Engineer: The target is the PTS system lactose-specific EIIA component from Erysipelotrichaceae, possibly just one domain of it: MLAFSMIAYSGEAADYYMQALHARNENNNSKIEELLKKGDESLHKAHTQQMDLIVKEANADDVPYSLVMVHAQDHLMNAIIIKNLVVELLHVYEYVDKTNHHD

The starting nanobody, numbered sequentially like the target: DVQLVESGGGLVHPGGSLRLSCAASGRVPRIDLMGWFRQAPGKDREFVAAIDLIFDDTYYADSVQGRFTISRDNDKNSVYLQMNSLKPEDTAVYYCAAGVNFFYGSLRGFANYWGRGTQVTVSS

The predicted pose of the binder on its target:
Amino acid sequence: MLAFSMIAYSGEAADYYMQALHARNENNNSKIEELLKKGDESLHKAHTQQMDLIVKEANADDVPYSLVMVHAQDHLMNAIIIKNLVVELLHVYEYVDKTNHHD
Amino acid sequence: DVQLVESGGGLVHPGGSLRLSCAASGRVPRIDLMGWFRQAPGKDREFVAAIDLIFDDTYYADSVQGRFTISRDNDKNSVYLQMNSLKPEDTAVYYCAAGVNFFYGSLRGFANYWGRGTQVTVSS
């Protein structure tokens, strides 16, 4: 079912992004890069599923509306917000590292 | 508010090409989706193409797939529609549309903002 697929990929993306933030606490930059990439891949899959429905609706095709699909879109939005916050927090950590490396 | 300004419309022979431009300006903090709709006289407005500004994925109506290409400018809030192999059926007013927070909308509902339109006429 498409809604459950969107929820699964969105949750997977959010989890990878949170793992990337955790890997920063271990100063593992290659792991951070890998986890962000995996998050983006999962997020892209969920986003593509949503966009395919939006385009079908724009073409005046029948697209089912349900509370489950609204819920799935909420999970996708949450994953995008988590990505944006994690990226900004990683930039803050990078700034802190630069100021500390002059010791 | 977002202000959308279309340009590049005109008269062209069948098989010809045109490039439409849409510039977005104003106080909207983020535009997530931009696209083009068209309306021929006496017909309903129809979707033409869209570009997702998060992943740069592009989407096309079946009637224009392979002939039209949507793209954007990295430095500007501008979107372009390259229209090749034009047919008389492509004659319409083309409207630029933009959406913010499109995750809760449809393409019919994502378009928080619409341009005034630009006329494209494909005629012998």
């Amino acid at each position: 079912m498409l809604a459950f697929s969107m929820i699964a990929y969105s949750g997977e993306a959010a989890d990878y992004y949170m793992q990337a933030l955790h890997a920063r606490n271990e100063n593992n930059n290659s792991k951070i890069e890998e986890l962000l990439k995996k998050g983006d891949e999962s997020l892209h899959k969920a986003h593509t599923q949503q966009m395919d429905l939006i385009v079908k609706e724009a073409n005046a095709d029948d697209v089912p509306y349900s509370l489950v699909m609204v819920h799935a879109q909420d999970h996708l939005m949450n994953a995008i917000i988590i990505k944006n916050l994690v990226v900004e927090l990683l930039h803050v950590y990078e700034y802190v590292d630069k100021t500390n490396h002059h010791d | 508010d977002v202000q959308l300004v279309e340009s590049g419309g005109g008269l062209v022979h069948p098989g010809g090409s045109l490039r439409l431009s849409c510039a977005a300006s104003g106080r909207v903090p983020r535009i997530d989706l931009m696209g083009w709709f068209r309306q021929a006289p006496g017909k309903d407005r129809e979707f033409v193409a869209a570009i997702d500004l998060i992943f740069d994925d592009t989407y096309y109506a079946d009637s224009v797939q392979g002939r039209f290409t949507i793209s954007r400018d990295n430095d500007k809030n501008s979107v372009y529609l390259q229209m090749n192999s034009l047919k008389p059926e492509d004659t319409a007013v083309y409207y630029c549309a933009a959406g913010v927070n499109f995750f809760y909308g449809s393409l019919r509902g994502f378009a928080n903002y619409w341009g005034r339109g630009t006329q494209v006429t494909v005629s012998s």

Analyst: All structures and effects on binding here are computed predictions, not measurements.

Engineer: The first candidate is Asp52→Tyr/Ile54→Phe in the binder's CDR2. Asp52 hydrogen-bonds to target His47, which Ile54 grazes. What does this do to affinity?

Analyst: It sharply reduces predicted affinity, and no reliable pose emerges. Two added rings may crowd His47 while displacing its acidic partner.

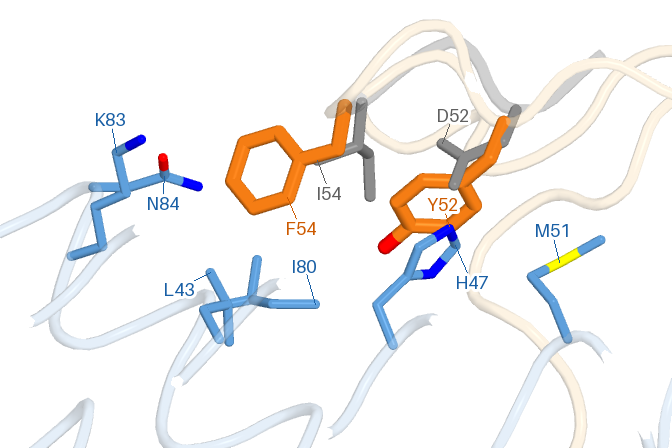
Asp52→Tyr/Ile54→Phe near target His47 and Met51, with old side chains gray, new ones orange and target residues blue. Each close-up shows one of several predicted models, with close polar atoms joined by dashes; the description keeps to bonds found in a majority of the models.

Engineer: Next is Phe55→Tyr/Phe103→Leu. Phe55 rests against target Leu43, His44 and His47; Phe103, in CDR3, brushes Gln50, Gln73 and Met77. Does the variant hold on as well?

Analyst: No, less well in the prediction. Tyr55 keeps the histidines but loses Leu43, while Leu103 meets target Leu76 and Ile80. The hydroxyl may suit Leu43 poorly, though either mutation could be responsible.

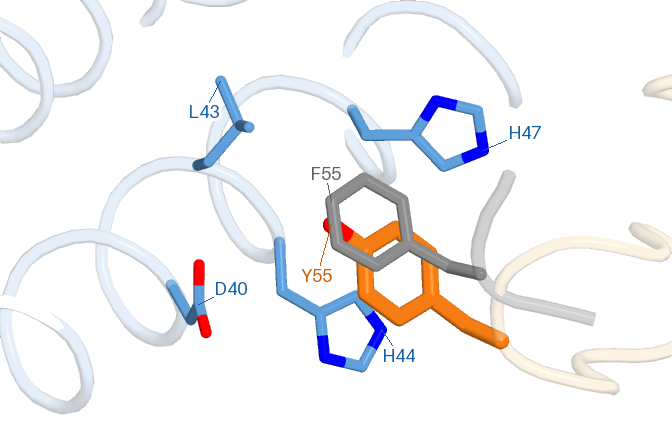
Phe55→Tyr with target Leu43, His44 and His47.

Engineer: Asp52→Asn/Asp57→Gln replaces the binder's hydrogen-bond partners for target His47 and His44, respectively. How does it stack up?

Analyst: Its predicted binding is far behind the starting design's, with no dependable pose. Amides can still hydrogen-bond, so the negative charge may matter.

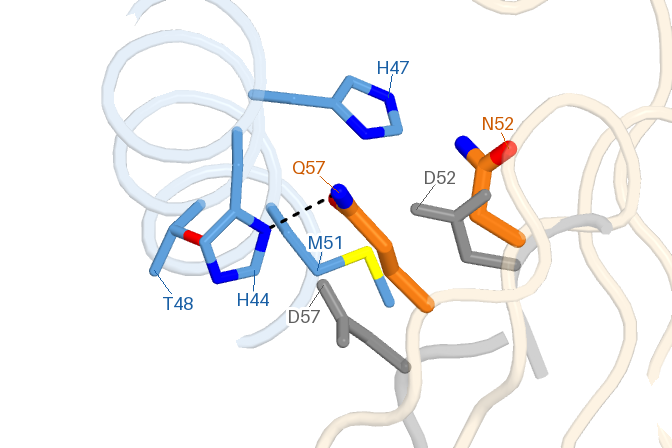
Asp52→Asn/Asp57→Gln with target His44, His47 and Thr48.

Engineer: Asp57→Leu/Phe102→Gln alters that His44 partner and a CDR3 ring lying against target His47, Met51 and Ile54. How is the favourability of binding affected?

Analyst: It drops steeply in the model, and the placement is uncertain. Leucine's side chain cannot hydrogen-bond, and glutamine probably covers a greasy patch poorly.

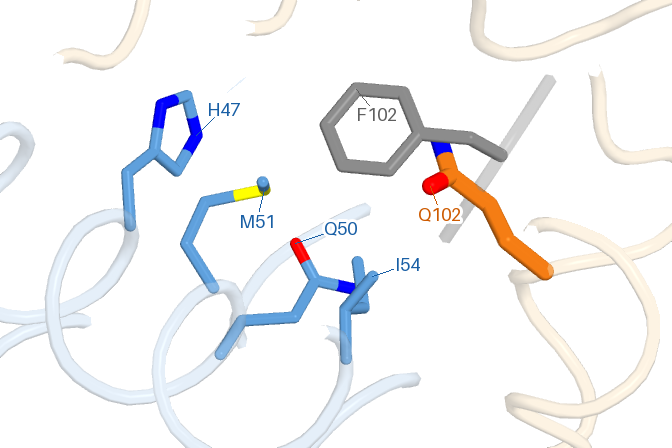
Phe102→Gln with target His47, Met51 and Ile54.

Engineer: Ser106 in CDR3 touches target Glu57. After Ser106→Ala, how well does the nanobody bind?

Analyst: About as well as before, by prediction, so serine stays. Alanine makes no lasting contact, suggesting that the original one contributes little.

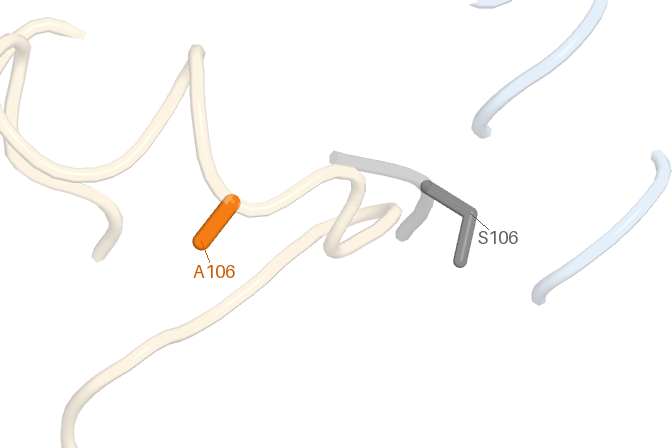
Ser106→Ala, with the old binder laid onto the new pose.

Engineer: Does Asp52→Asn/Asp57→Gly, at the two acids bonded to the target's histidines, leave binding unchanged?

Analyst: No, predicted binding falls a long way, without a trustworthy pose. Again, losing both carboxylates is the likely cause.

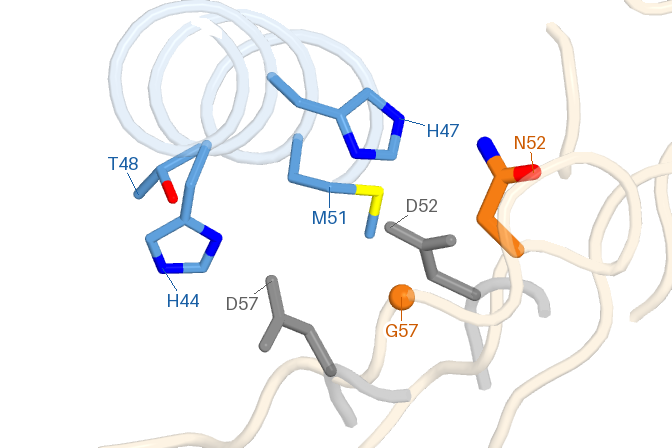
Asp52→Asn/Asp57→Gly with target His44, His47 and Thr48.

Engineer: Arg108 in CDR3 only just reaches target Glu57. What does Arg108→Asn do to affinity?

Analyst: It leaves computed affinity about the same, and arginine is kept. Asparagine finds no regular partner, so the charge seems to add little in this pose.

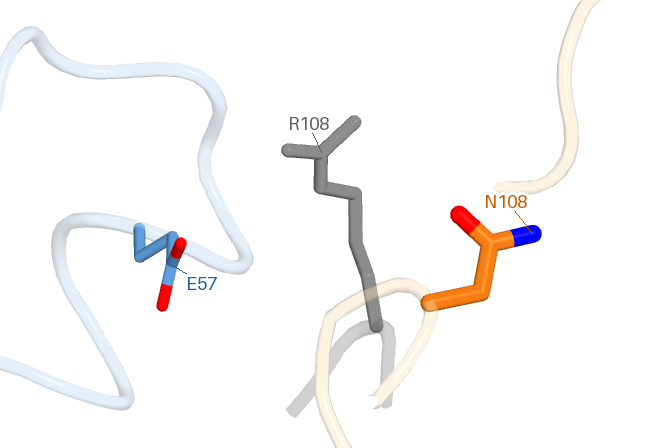
Arg108→Asn with target Glu57.

Engineer: Asp52→Leu/Phe55→Trp changes the acid at target His47 and the ring over Leu43 and both histidines. Does it hold on as well?

Analyst: No, it is expected to hold less well, and its pose is unresolved. The missing hydrogen bond, the larger ring or both could explain that.

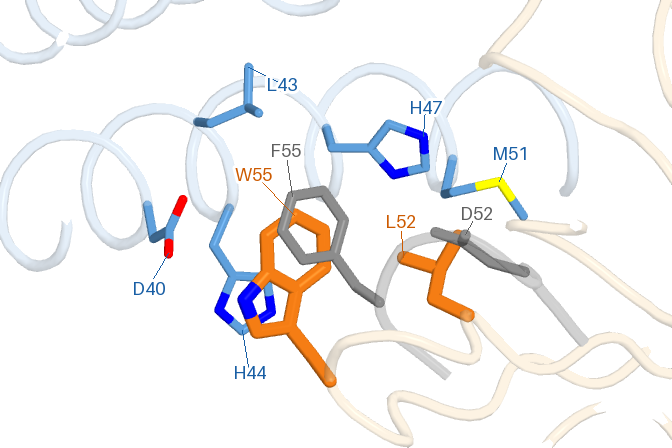
Asp52→Leu/Phe55→Trp with target Leu43, His44 and His47.

Engineer: Now Phe103→Tyr/Leu107→Tyr, in CDR3. Phe103 skims target Gln50, Gln73 and Met77, and Leu107 skims Ile54, Glu57 and Ala58. How does this candidate compare?

Analyst: Roughly level in predicted binding, so neither is adopted. Tyr103 settles against target Met77 and Ile80, while Tyr107 has no consistent contact. The extra packing brings no evident gain.

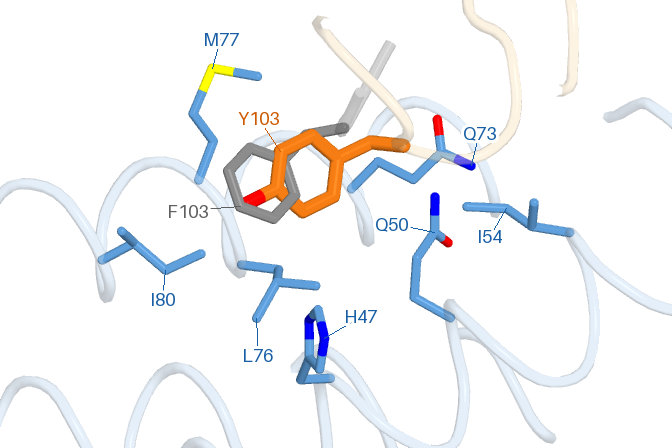
Phe103→Tyr with target Gln73, Met77 and Ile80.

Engineer: Leu33 in CDR1 sits against target Met51. How does Leu33→Lys affect the favourability of binding?

Analyst: It goes up in the model, making this the best design so far. Lys33 contacts target Met51 and Ile54, and the binder's Phe110 now meets that isoleucine too. Lysine's long hydrocarbon stem probably supplies the reach; no salt bridge appears.

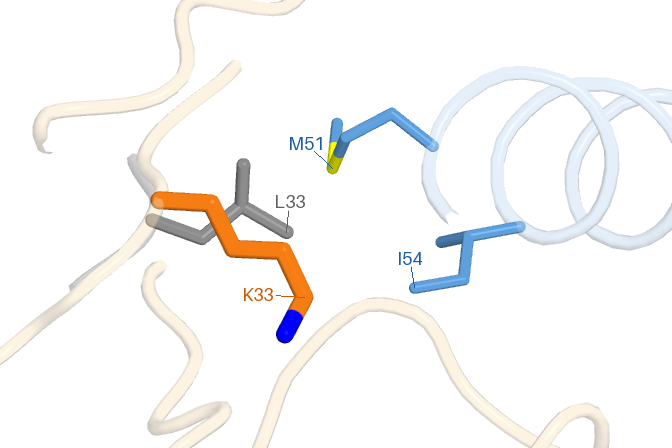
Leu33→Lys with target Met51 and Ile54.

Engineer: On that Lys33 design comes Arg30→Lys/Phe55→Val. Arg30 in CDR1 grazes target Asn84, and Phe55 covers Leu43 and the histidines. How well does it bind?

Analyst: Far less well, the prediction says, with no convincing pose. Valine is probably too short to replace the ring, though Lys30 may contribute.

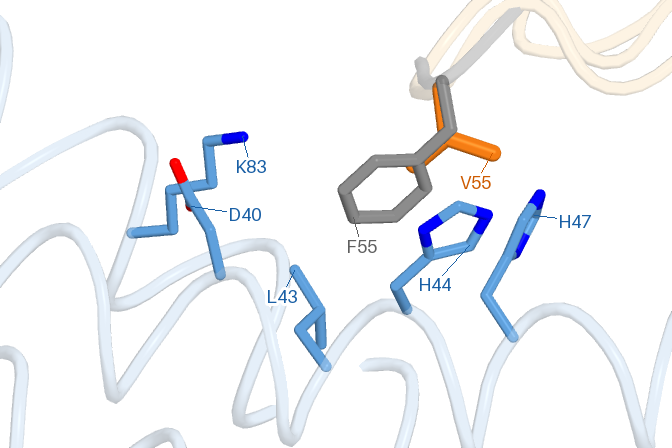
Phe55→Val near target Leu43, His44 and His47, with the variant laid onto the earlier design's pose.

Engineer: The binder's Asp57 now hydrogen-bonds to target His44 and Thr48. Does Asp57→Gly alone leave binding unchanged?

Analyst: No, modelled binding goes down. Both bonds vanish and the binder's Asp52 loses its packing against His47, although Leu107 picks up target Met69. This isolates Asp57, which may also steady its neighbours.

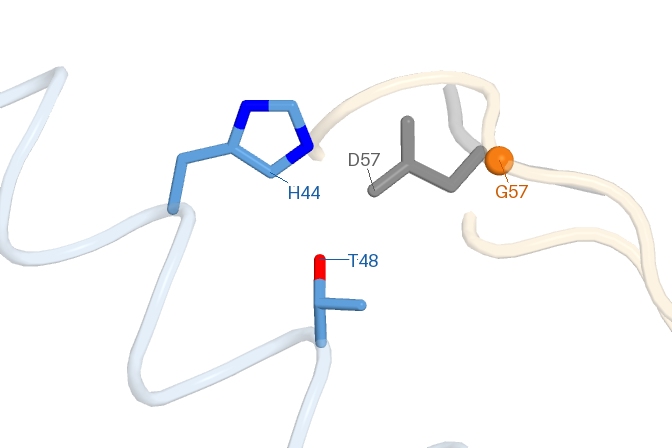
Asp57→Gly with target His44 and Thr48.

Engineer: Consider Ile54→Val/Phe110→His. The binder's Ile54 lightly touches target His47 and Ile80, while Phe110 in CDR3 leans on the target's own Ile54. What happens to affinity?

Analyst: Predicted affinity drops heavily, and the pose becomes unreliable. A more polar ring may suit the target's isoleucine badly, but valine's share is unknown.

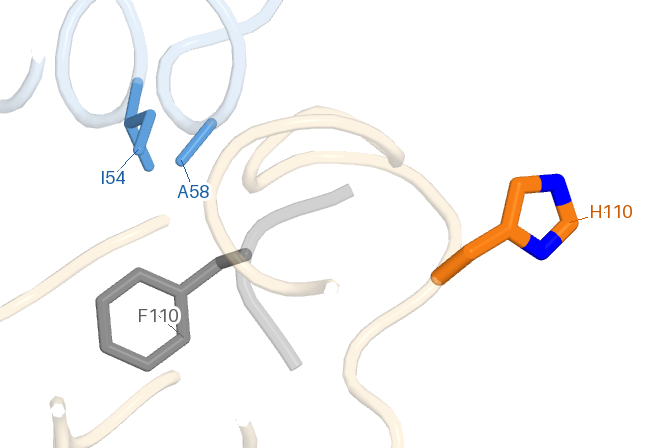
Phe110→His near target Ile54 and Ala58, with the variant laid onto the earlier design's pose.

Engineer: Leu107 now just brushes target Glu57. Does the Leu107→Gln variant hold on as well?

Analyst: Yes, about as well in the model, so it is not taken forward. Gln107 has no stable contact. The binder's Phe103 gains target Gln73, and Tyr104 touches Glu57 and hydrogen-bonds to the Val63 backbone, without apparent benefit.

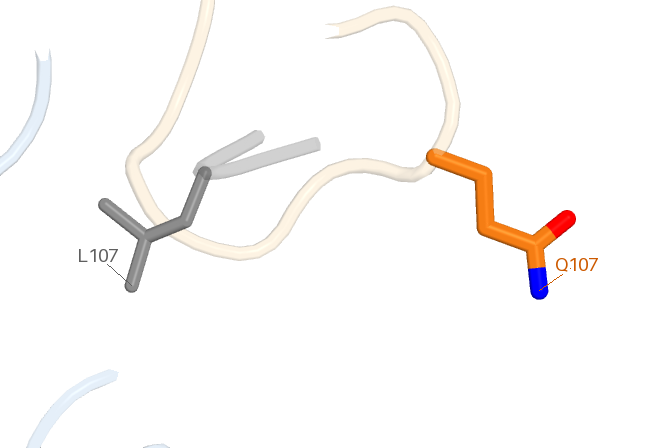
Leu107→Gln, with the old binder laid onto the new pose.

Engineer: Lys33→Gly/Phe55→Tyr changes the residue on target Met51 and Ile54, and the ring on Leu43 and the histidines. How does it stack up against the best design so far?

Analyst: Far behind in predicted binding, with no settled pose. Glycine removes the lysine's packing, and Tyr55 may add to the cost.

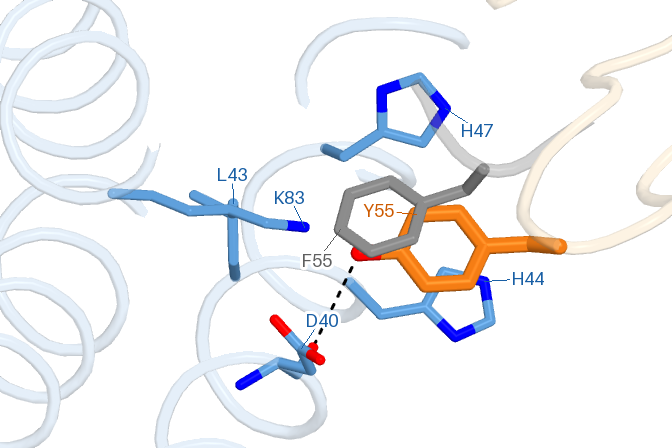
Phe55→Tyr with target Leu43, His44 and His47.

Engineer: Then Asp52→Glu/Leu107→Tyr. The binder's Asp52 bonds to target His47 and touches Met51; Leu107 grazes Glu57. How is the favourability of binding affected?

Analyst: It rises in the prediction, and both mutations carry forward. Glu52 keeps the same contacts, while Tyr107 has no persistent partner. The longer acid might fit His47 better, but the contacts don't explain the gain or show which mutation earns it.

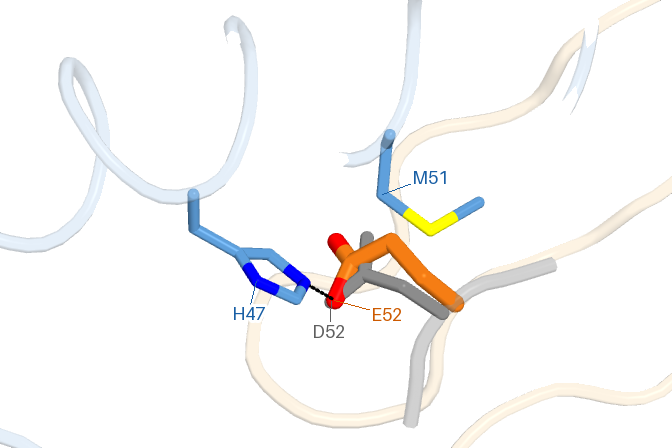
Asp52→Glu with target His47 and Met51.

Engineer: On that design, Phe102 lies against target Met77, and Phe103 skims Gln50, Gln73, Asp74 and Met77. After Phe102→Ile/Phe103→Ile, how well does it bind?

Analyst: Better, by prediction, so this becomes the best design so far. The pose shifts: Ile102 contacts target Gln73 and Met77, and Ile103 contacts Met77, Ile80 and Ile81. The binder also gains hydrogen bonds from Asp57 to target Thr48 and Tyr107 to Asp74, plus a salt bridge from Arg108 to Glu57. Smaller branched side chains may together let CDR3 sit closer to the helix.

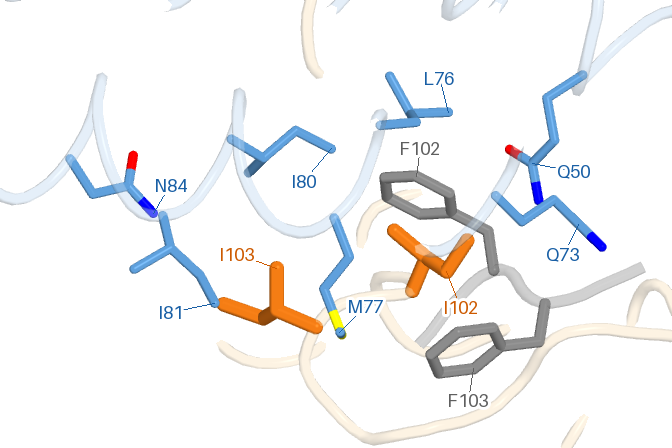
Phe102→Ile/Phe103→Ile with target Gln73, Met77, Ile80 and Ile81.

Engineer: Glu52 bonds to target His47 and touches Met51, and Phe55 still covers Leu43 and the histidines. Does Glu52→Lys/Phe55→His leave binding unchanged?

Analyst: No, computed binding falls sharply, and no credible pose remains. Reversing the charge beside His47 and making the ring more polar could both hurt.

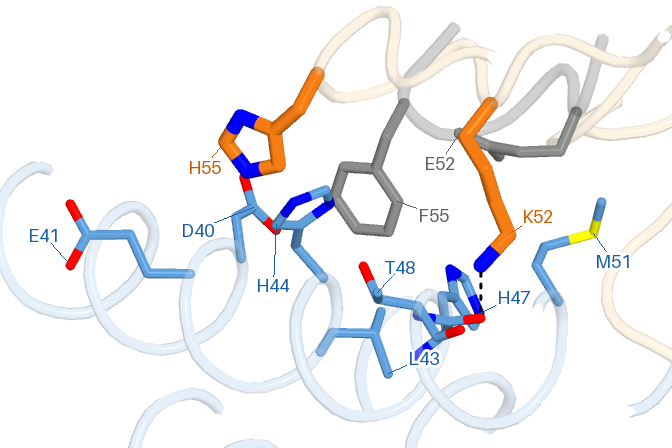
Glu52→Lys/Phe55→His with target Leu43, His44 and His47.

Engineer: Which design is best overall?

Analyst: The one carrying Leu33→Lys/Asp52→Glu/Phe102→Ile/Phe103→Ile/Leu107→Tyr. It is predicted to bind far better than the start, with moderate confidence in the interface. Its sequence is: DVQLVESGGGLVHPGGSLRLSCAASGRVPRIDKMGWFRQAPGKDREFVAAIELIFDDTYYADSVQGRFTISRDNDKNSVYLQMNSLKPEDTAVYYCAAGVNIIYGSYRGFANYWGRGTQVTVSS

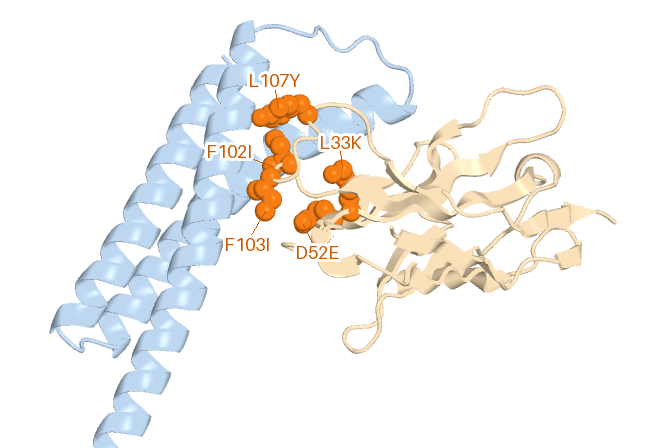
The final complex, target pale blue and binder pale orange, with side chains that differ from the start as orange spheres.

Engineer: So what does this target want from a binder?

Analyst: The predictions favor acids at binder positions 52 and 57, bonding to target His47 and to His44 and Thr48, with Phe55 covering Leu43 and the histidines. Along the target's stretch from Met51 to Asn59, they favor hydrocarbon packing from the stem of Lys33, Phe110, and framework Phe37, Phe47 and Tyr59.

In CDR3, they favor paired isoleucines at 102 and 103 against target Met77, Ile80 and Ile81. Tyr107 and Arg108 then bond to target Asp74 and Glu57, although both positions tolerate substitution in earlier poses, as does Ser106.

They argue against removing either acid, replacing Phe55, or putting glutamine at 102 or histidine at 110. Of those warnings, only the one for Asp57 rests on a single mutation; the others come from pairs.